The site on this target, an ArsR/SmtB family metalloregulatory transcription factor from Pseudomonadota, posed a problem of mixed chemistry. Acidic side chains lay among prolines and leucines on a patch of helix, strand and loop, so a binder had to cover nonpolar surface without leaving carboxylates stranded away from water. The binder was an antibody Fv. All structures and binding effects described here, however plausible, were predicted and not measured.

Target sequence (possibly a single domain of the protein): MDRVVFFKCLADATRLRILNLLLCKGELCVCDLMTATQESQPKISRHLALLRTHQILLDERRGQWVYYRLNPDLPPWAELILAQLKPSQDALSTDDLARLDNTCSVNC

Starting Fv: VH: EVQLVESGGGLVQPGGSLRLSCAASGYTFINYKINWVRQAPGKGLEWVGRISPALDITQYSGKFKGRFTISADTSKNTAYLQMNSLRAEDTAVYYCARNNEEYYFAMDVWGQGTLVTVSS VL: DIQMTQSPSSLSASVGDRVTITCRSSQSIYDSNGKNTLEWYQQKPGKAPKLLIYKASSLQSGVPSRFSGSGSGTDFTLTISSLQPEDFATYYCFQKDYFSMTFGQGTKVEIK

Numbering runs sequentially along each chain. Binder residues are marked VH or VL, and unmarked residues belong to the target. Each mutant was compared with the parent sequence, meaning the best design up to that point.

The first mutant, VH R50T/F105Y, changed two neighbors of the target's loop residue D73: VH R50 in CDR-H2 formed a salt bridge with it, and VH F105 in CDR-H3 packed against it. Computed binding went down sharply, and the mutant was dropped. It could not be placed reliably on the target, so its contacts were unknown. Threonine is too short and uncharged to stand in for arginine, a plausible cause, though the tyrosine may have contributed.

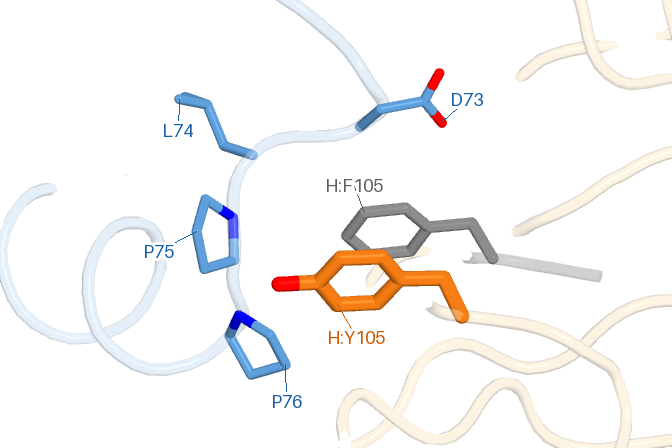
VH F105Y beside target D73, L74, P75 and P76, with the old side chain in gray, the new one in orange and target residues in blue. Each close-up shows one of several predicted models, with close polar atoms joined by dashes; only those that persist from model to model count as bonds in the text.

VH D56G removed a CDR-H2 aspartate that had no consistent contact with the target. Predicted binding was reduced, and the aspartate stayed. Again no dependable binding geometry emerged. Contacts did not explain the result, although glycine may have made the loop too flexible.

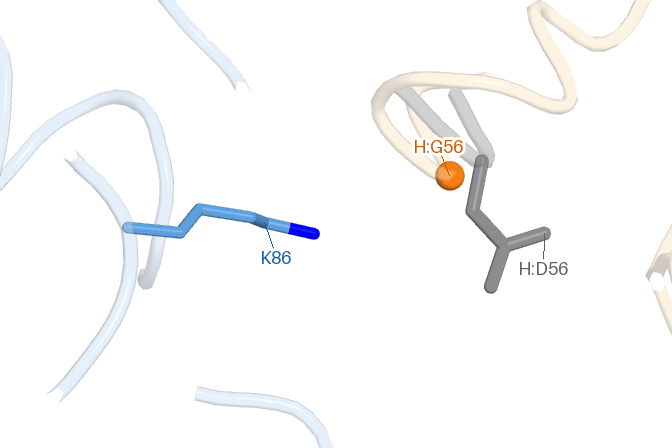
VH D56G and target K86.

In VH T58A with VL Y98R, the CDR-H2 threonine had no regular partner, while the CDR-L3 tyrosine lay against L58 on a target strand. The pair was predicted to stabilize the complex and became the parent sequence. VH A58 stayed clear of the target, VL R98 only grazed L58, D59 and P72, and VL S32 gained a backbone hydrogen bond to Q55. A positive charge near the acidic D59 may have helped, but neither swap was tested alone.

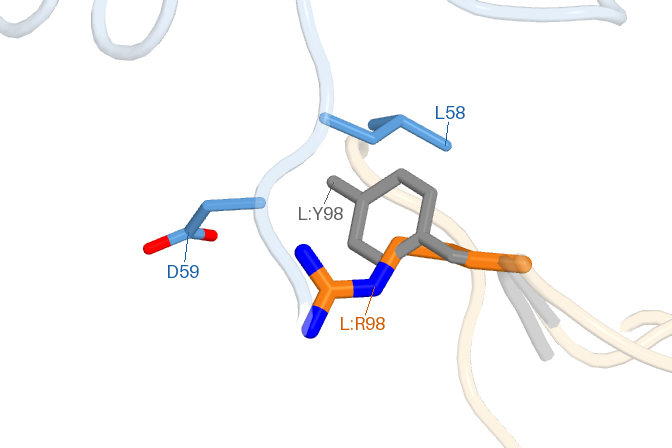
VL Y98R near target L58 and D59.

VH E101Y with VL K96R replaced a CDR-H3 glutamate that rested on P75 and a CDR-L3 lysine with no lasting target contact. Predicted binding was improved, and both swaps were carried forward. VH Y101 covered P76 as well as P75, and VL R96 formed a salt bridge with D73. VL S32 added a hydrogen bond to Q55, while VH A54 lost its packing on E79. Aromatic rings stack well on proline, and arginine reaches farther than lysine, so either swap or both could have supplied the gain.

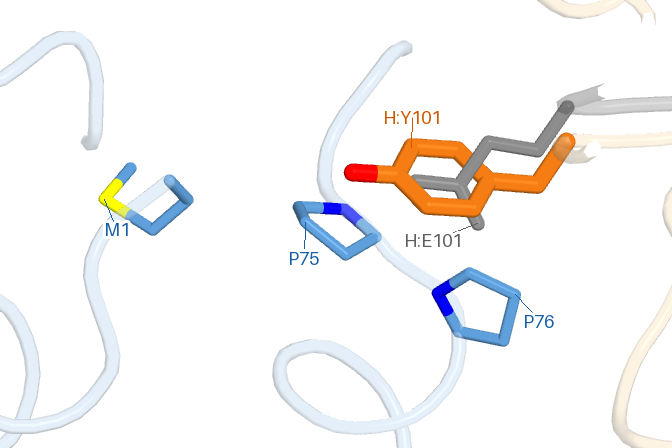
VH E101Y with target M1, P75 and P76.

VL R96F/R98K altered both new CDR-L3 arginines, the first paired with D73 and the second loosely touching L58 and P72. This mutant was predicted to diminish binding and was set aside. VL F96 merely brushed D73, VL K98 packed against L58, and the backbone hydrogen bond from VL S32 to Q55 disappeared. Exchanging a cation for a nonpolar ring beside a carboxylate was a likely cost, though it could not be separated from the lysine swap.

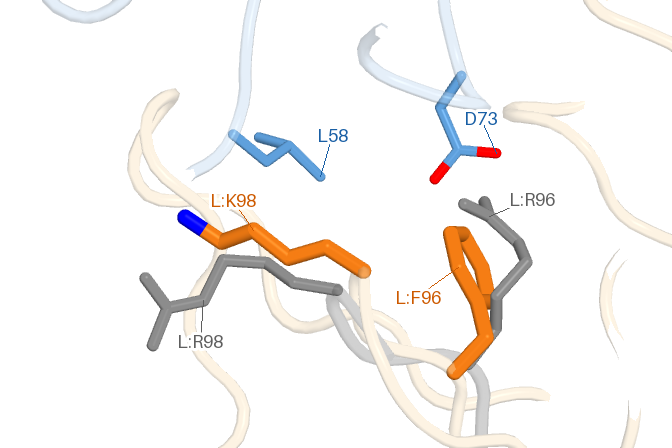
VL R96F/R98K with target D73 and L58.

VH F105Y was next combined with VL R96N. In the parent sequence, the phenylalanine packed against D73 and L74, and the arginine was bridged to D73. Computed binding went down, so neither swap was kept. VH Y105 still lay on D73 and hydrogen-bonded to the L74 backbone, and VL N33 bonded to Q55, but VL N96 had no stable contact. The new hydrogen bonds may have been too little to offset the lost charge, or the tyrosine may itself have been unfavorable.

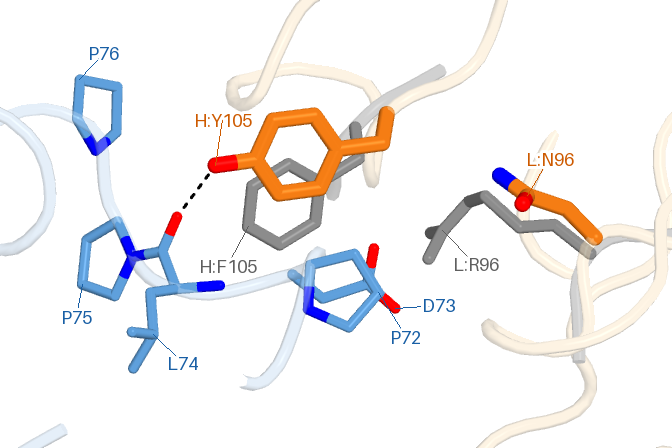
VH F105Y and VL R96N with the target stretch from P72 to P76.

VL N33A shortened a CDR-L1 asparagine that made only glancing contact with Q55. Predicted binding was unchanged, and the parent sequence stood. Alanine touched Q55 just as lightly, suggesting that the amide had contributed little.

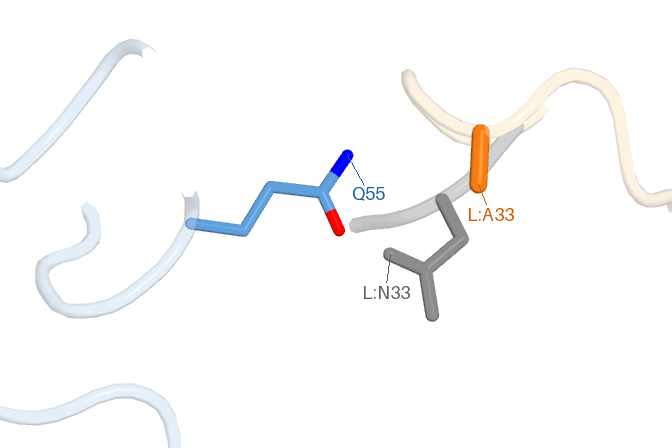
VL N33A next to target Q55.

VH I57L with VL Y30I exchanged a CDR-H2 isoleucine that skimmed L70 and K86 and a CDR-L1 tyrosine with no regular target contact. Computed binding stayed about level, and the swaps were not adopted. VH L57 lightly touched L23, G26 and L70, VL I30 found no partner, and VL S32 lost its backbone hydrogen bond to Q55. Both positions appeared too peripheral for these swaps to matter much.

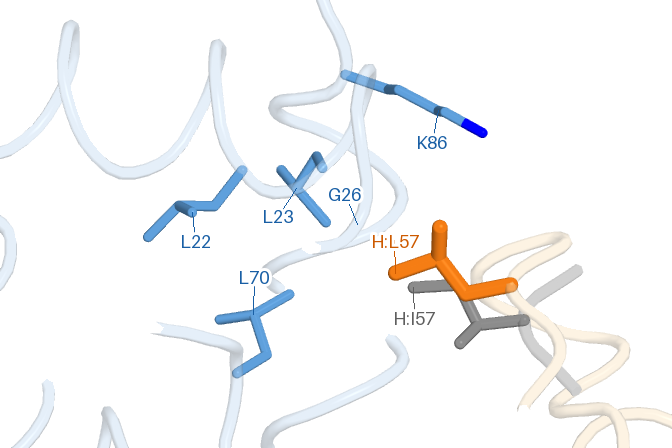
VH I57L among target L22, L23, G26, L70 and K86.

VL R96K/F99L changed the CDR-L3 arginine paired with D73 and a phenylalanine that sat against strand residues L58 and E60. Predicted binding was essentially unchanged, so the parent sequence was retained. VL K96 held no steady contact, and VL L99 kept only E60. VH K33 gained packing on P72, and VL N33 replaced VL S32 in hydrogen bonding to Q55. The salt bridge from VL R96 was thus dispensable in this setting. Lysine, unlike phenylalanine or asparagine, kept a positive charge in the area, which may have been enough.

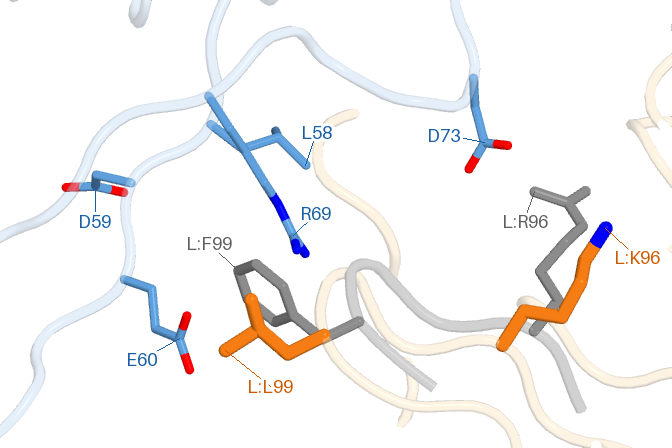
VL R96K/F99L with target D73, L58, D59, E60 and R69.

VH K33W/L55R involved two residues facing the target helix that carries E79. VH K33 in CDR-H1 formed a salt bridge with E79 and a hydrogen bond to the P72 backbone. VH L55 in CDR-H2 packed against E79, L82 and A83, with a backbone hydrogen bond to K86. The mutant was predicted to destabilize the complex and was discarded. VH W33 packed on P72 and hydrogen-bonded to its backbone and to E79. VH R55 bridged to E79 and reached the N71 backbone, but left L82 and A83. Despite further gains from VH N31 at P76 and VL N33 at Q55, where VL S32 lost a bond, the added contacts apparently did not make up for the lost nonpolar packing or the displaced lysine.

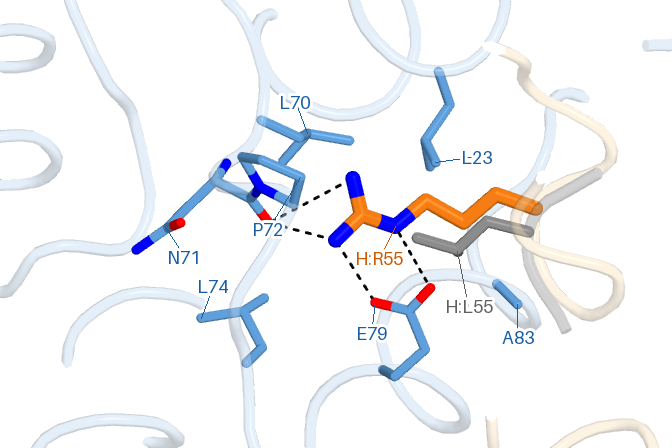
VH L55R with target residues including N71, P72, E79 and A83.

VH L55G with VL F99Y removed the same leucine from E79, L82 and A83 and added a hydroxyl to the ring lying on L58 and E60. Predicted binding was greatly reduced, and the mutant went no further. No trustworthy model of the complex was obtained. Glycine would have left the helix face uncovered and loosened CDR-H2, a reasonable explanation, although the tyrosine's share was unknown.

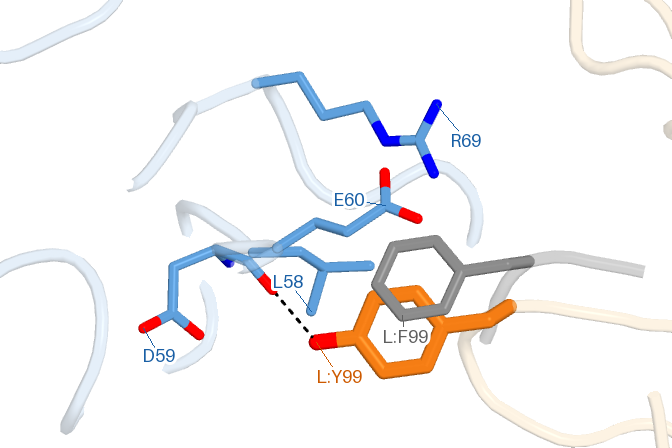
VL F99Y facing target L58, D59, E60 and R69.

VH R50G/Y101E took away the CDR-H2 arginine bridged to D73 and restored glutamate in place of the tyrosine on P75 and P76. Computed binding went down, leaving the parent sequence in place. VH G50 made no persistent contact, while VH E101 still touched both prolines and VH K33 gained packing on P72. Both swaps made the binder more negative opposite an acidic site, which probably counted against them.

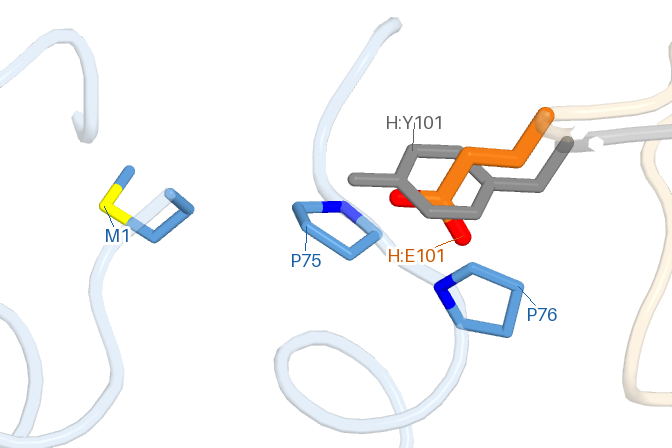
VH Y101E alongside target M1, P75 and P76.

VH S52Y put a large ring in place of a CDR-H2 serine that hydrogen-bonded to E79. It was predicted to destabilize the complex severely and was rejected. The tyrosine packed on P72, but the bond to E79 was gone, as were the VH R50 salt bridge to D73 and the packing of VH Q59 on P72. The ring seemed too bulky for this spot and probably pushed its neighbors off the target.

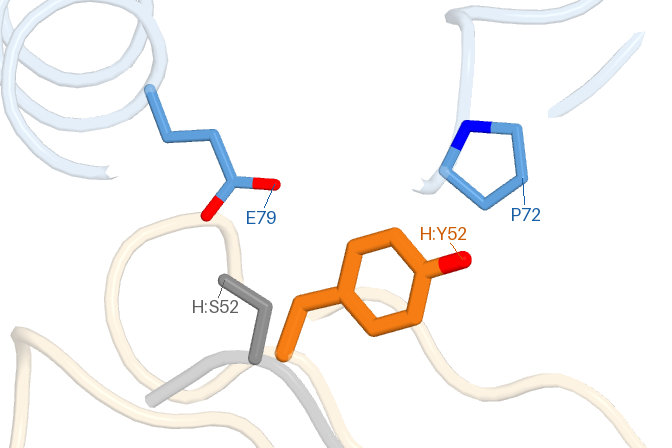
VH S52Y with target P72 and E79.

VH I30T/L55P changed a CDR-H1 isoleucine resting on L80 and the leucine covering E79, L82 and A83. Predicted binding was reduced, and both original residues were kept. VH T30 scarcely reached L80. VH P55 packed against L23, E79 and A83 and preserved the backbone hydrogen bond to K86, but lost L82. Thinner hydrophobic coverage of the helix, from either swap or both, was the likely cause.

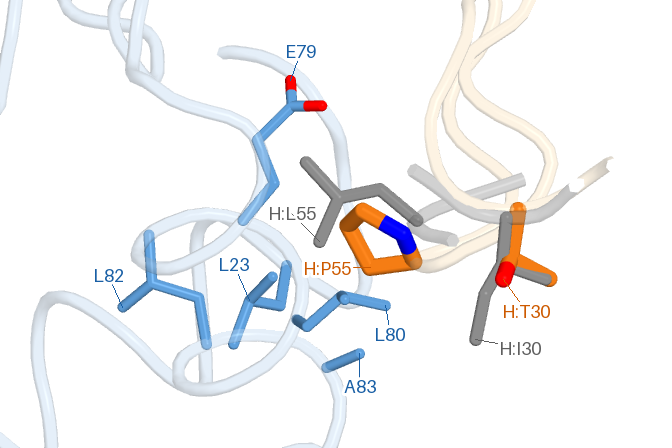
VH I30T/L55P with target L23, E79, L80, L82 and A83.

VL M101R replaced a CDR-L3 methionine that had no consistent target contact. The swap was predicted to boost binding and joined the parent sequence. VL R101 formed a salt bridge with D73, and VH R50 gained a hydrogen bond to the P72 backbone. VH Q59 lost its packing on P72, and VL S32 lost a hydrogen bond to Q55. Because this swap was made alone, it gave the clearest evidence that more positive charge at D73 was favorable.

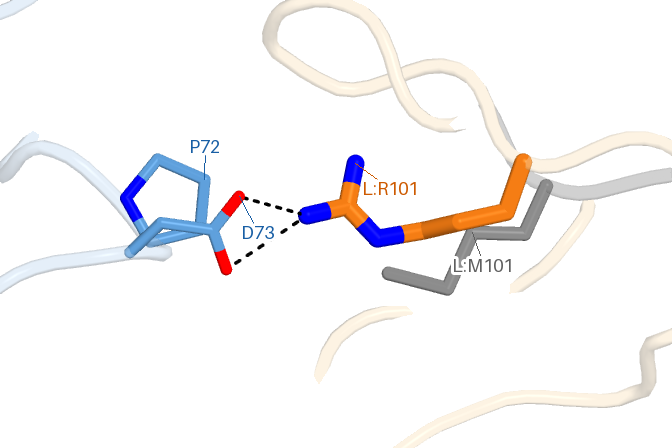
VL M101R with target P72 and D73.

VL K35D reversed the charge of a CDR-L1 lysine that did not regularly touch the target. Computed binding hardly moved, and the lysine was retained. The aspartate made no steady contact either, suggesting that charge mattered little this far from the site.

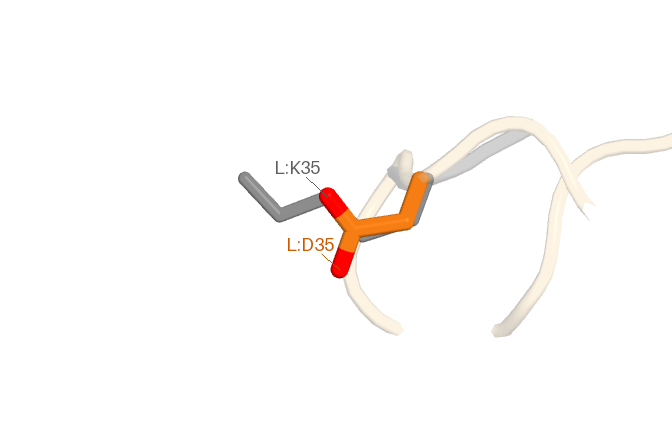
VL K35D, with no target residue close enough to be drawn.

The best design overall carried VH T58A/E101Y and VL K96R/Y98R/M101R. Its predicted binding was greatly improved over the starting Fv, and its interface was modelled with confidence. In that model, VL R98 packed on L58 and engaged D59 through both a salt bridge and a backbone hydrogen bond.

Final Fv: VH: EVQLVESGGGLVQPGGSLRLSCAASGYTFINYKINWVRQAPGKGLEWVGRISPALDIAQYSGKFKGRFTISADTSKNTAYLQMNSLRAEDTAVYYCARNNYEYYFAMDVWGQGTLVTVSS VL: DIQMTQSPSSLSASVGDRVTITCRSSQSIYDSNGKNTLEWYQQKPGKAPKLLIYKASSLQSGVPSRFSGSGSGTDFTLTISSLQPEDFATYYCFQRDRFSRTFGQGTKVEIK

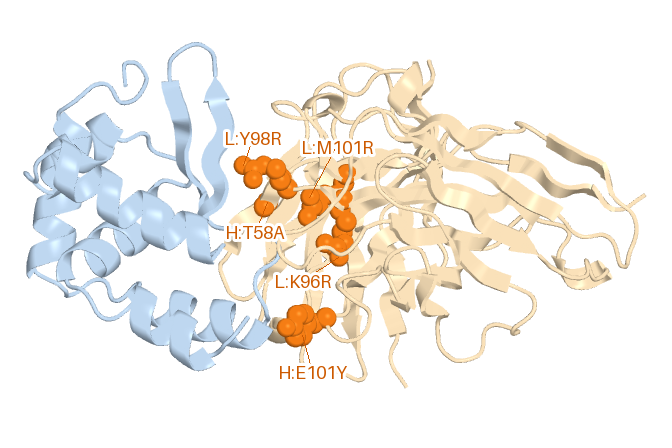
The whole final complex, with the target in pale blue, the binder in pale orange and the side chains that differ from the start as orange spheres.

For this target, the predictions favored positive charge aimed at the exposed carboxylates: arginines at VH R50, VL R101 and, less critically, VL R96 around D73, with VL R98 at D59. At E79, they favored the lysine of VH K33 and the small hydrogen-bonding side chain of VH S52. Around this polar center, the preferred design used aliphatic VH I30 and VH L55 on the helix at L80, L82 and A83, and aromatic VH Y101 and VH F105 along D73 to P76. VL F99 covered the strands, where leucine also seemed tolerable.

The predictions argued against bulk in place of VH S52 and glycine in place of VH D56. On the weaker evidence of paired swaps, they also disfavored removing positive charge near D73 and replacing VH L55 with glycine, proline or arginine. The CDR-L1 swaps that were tried made little predicted difference.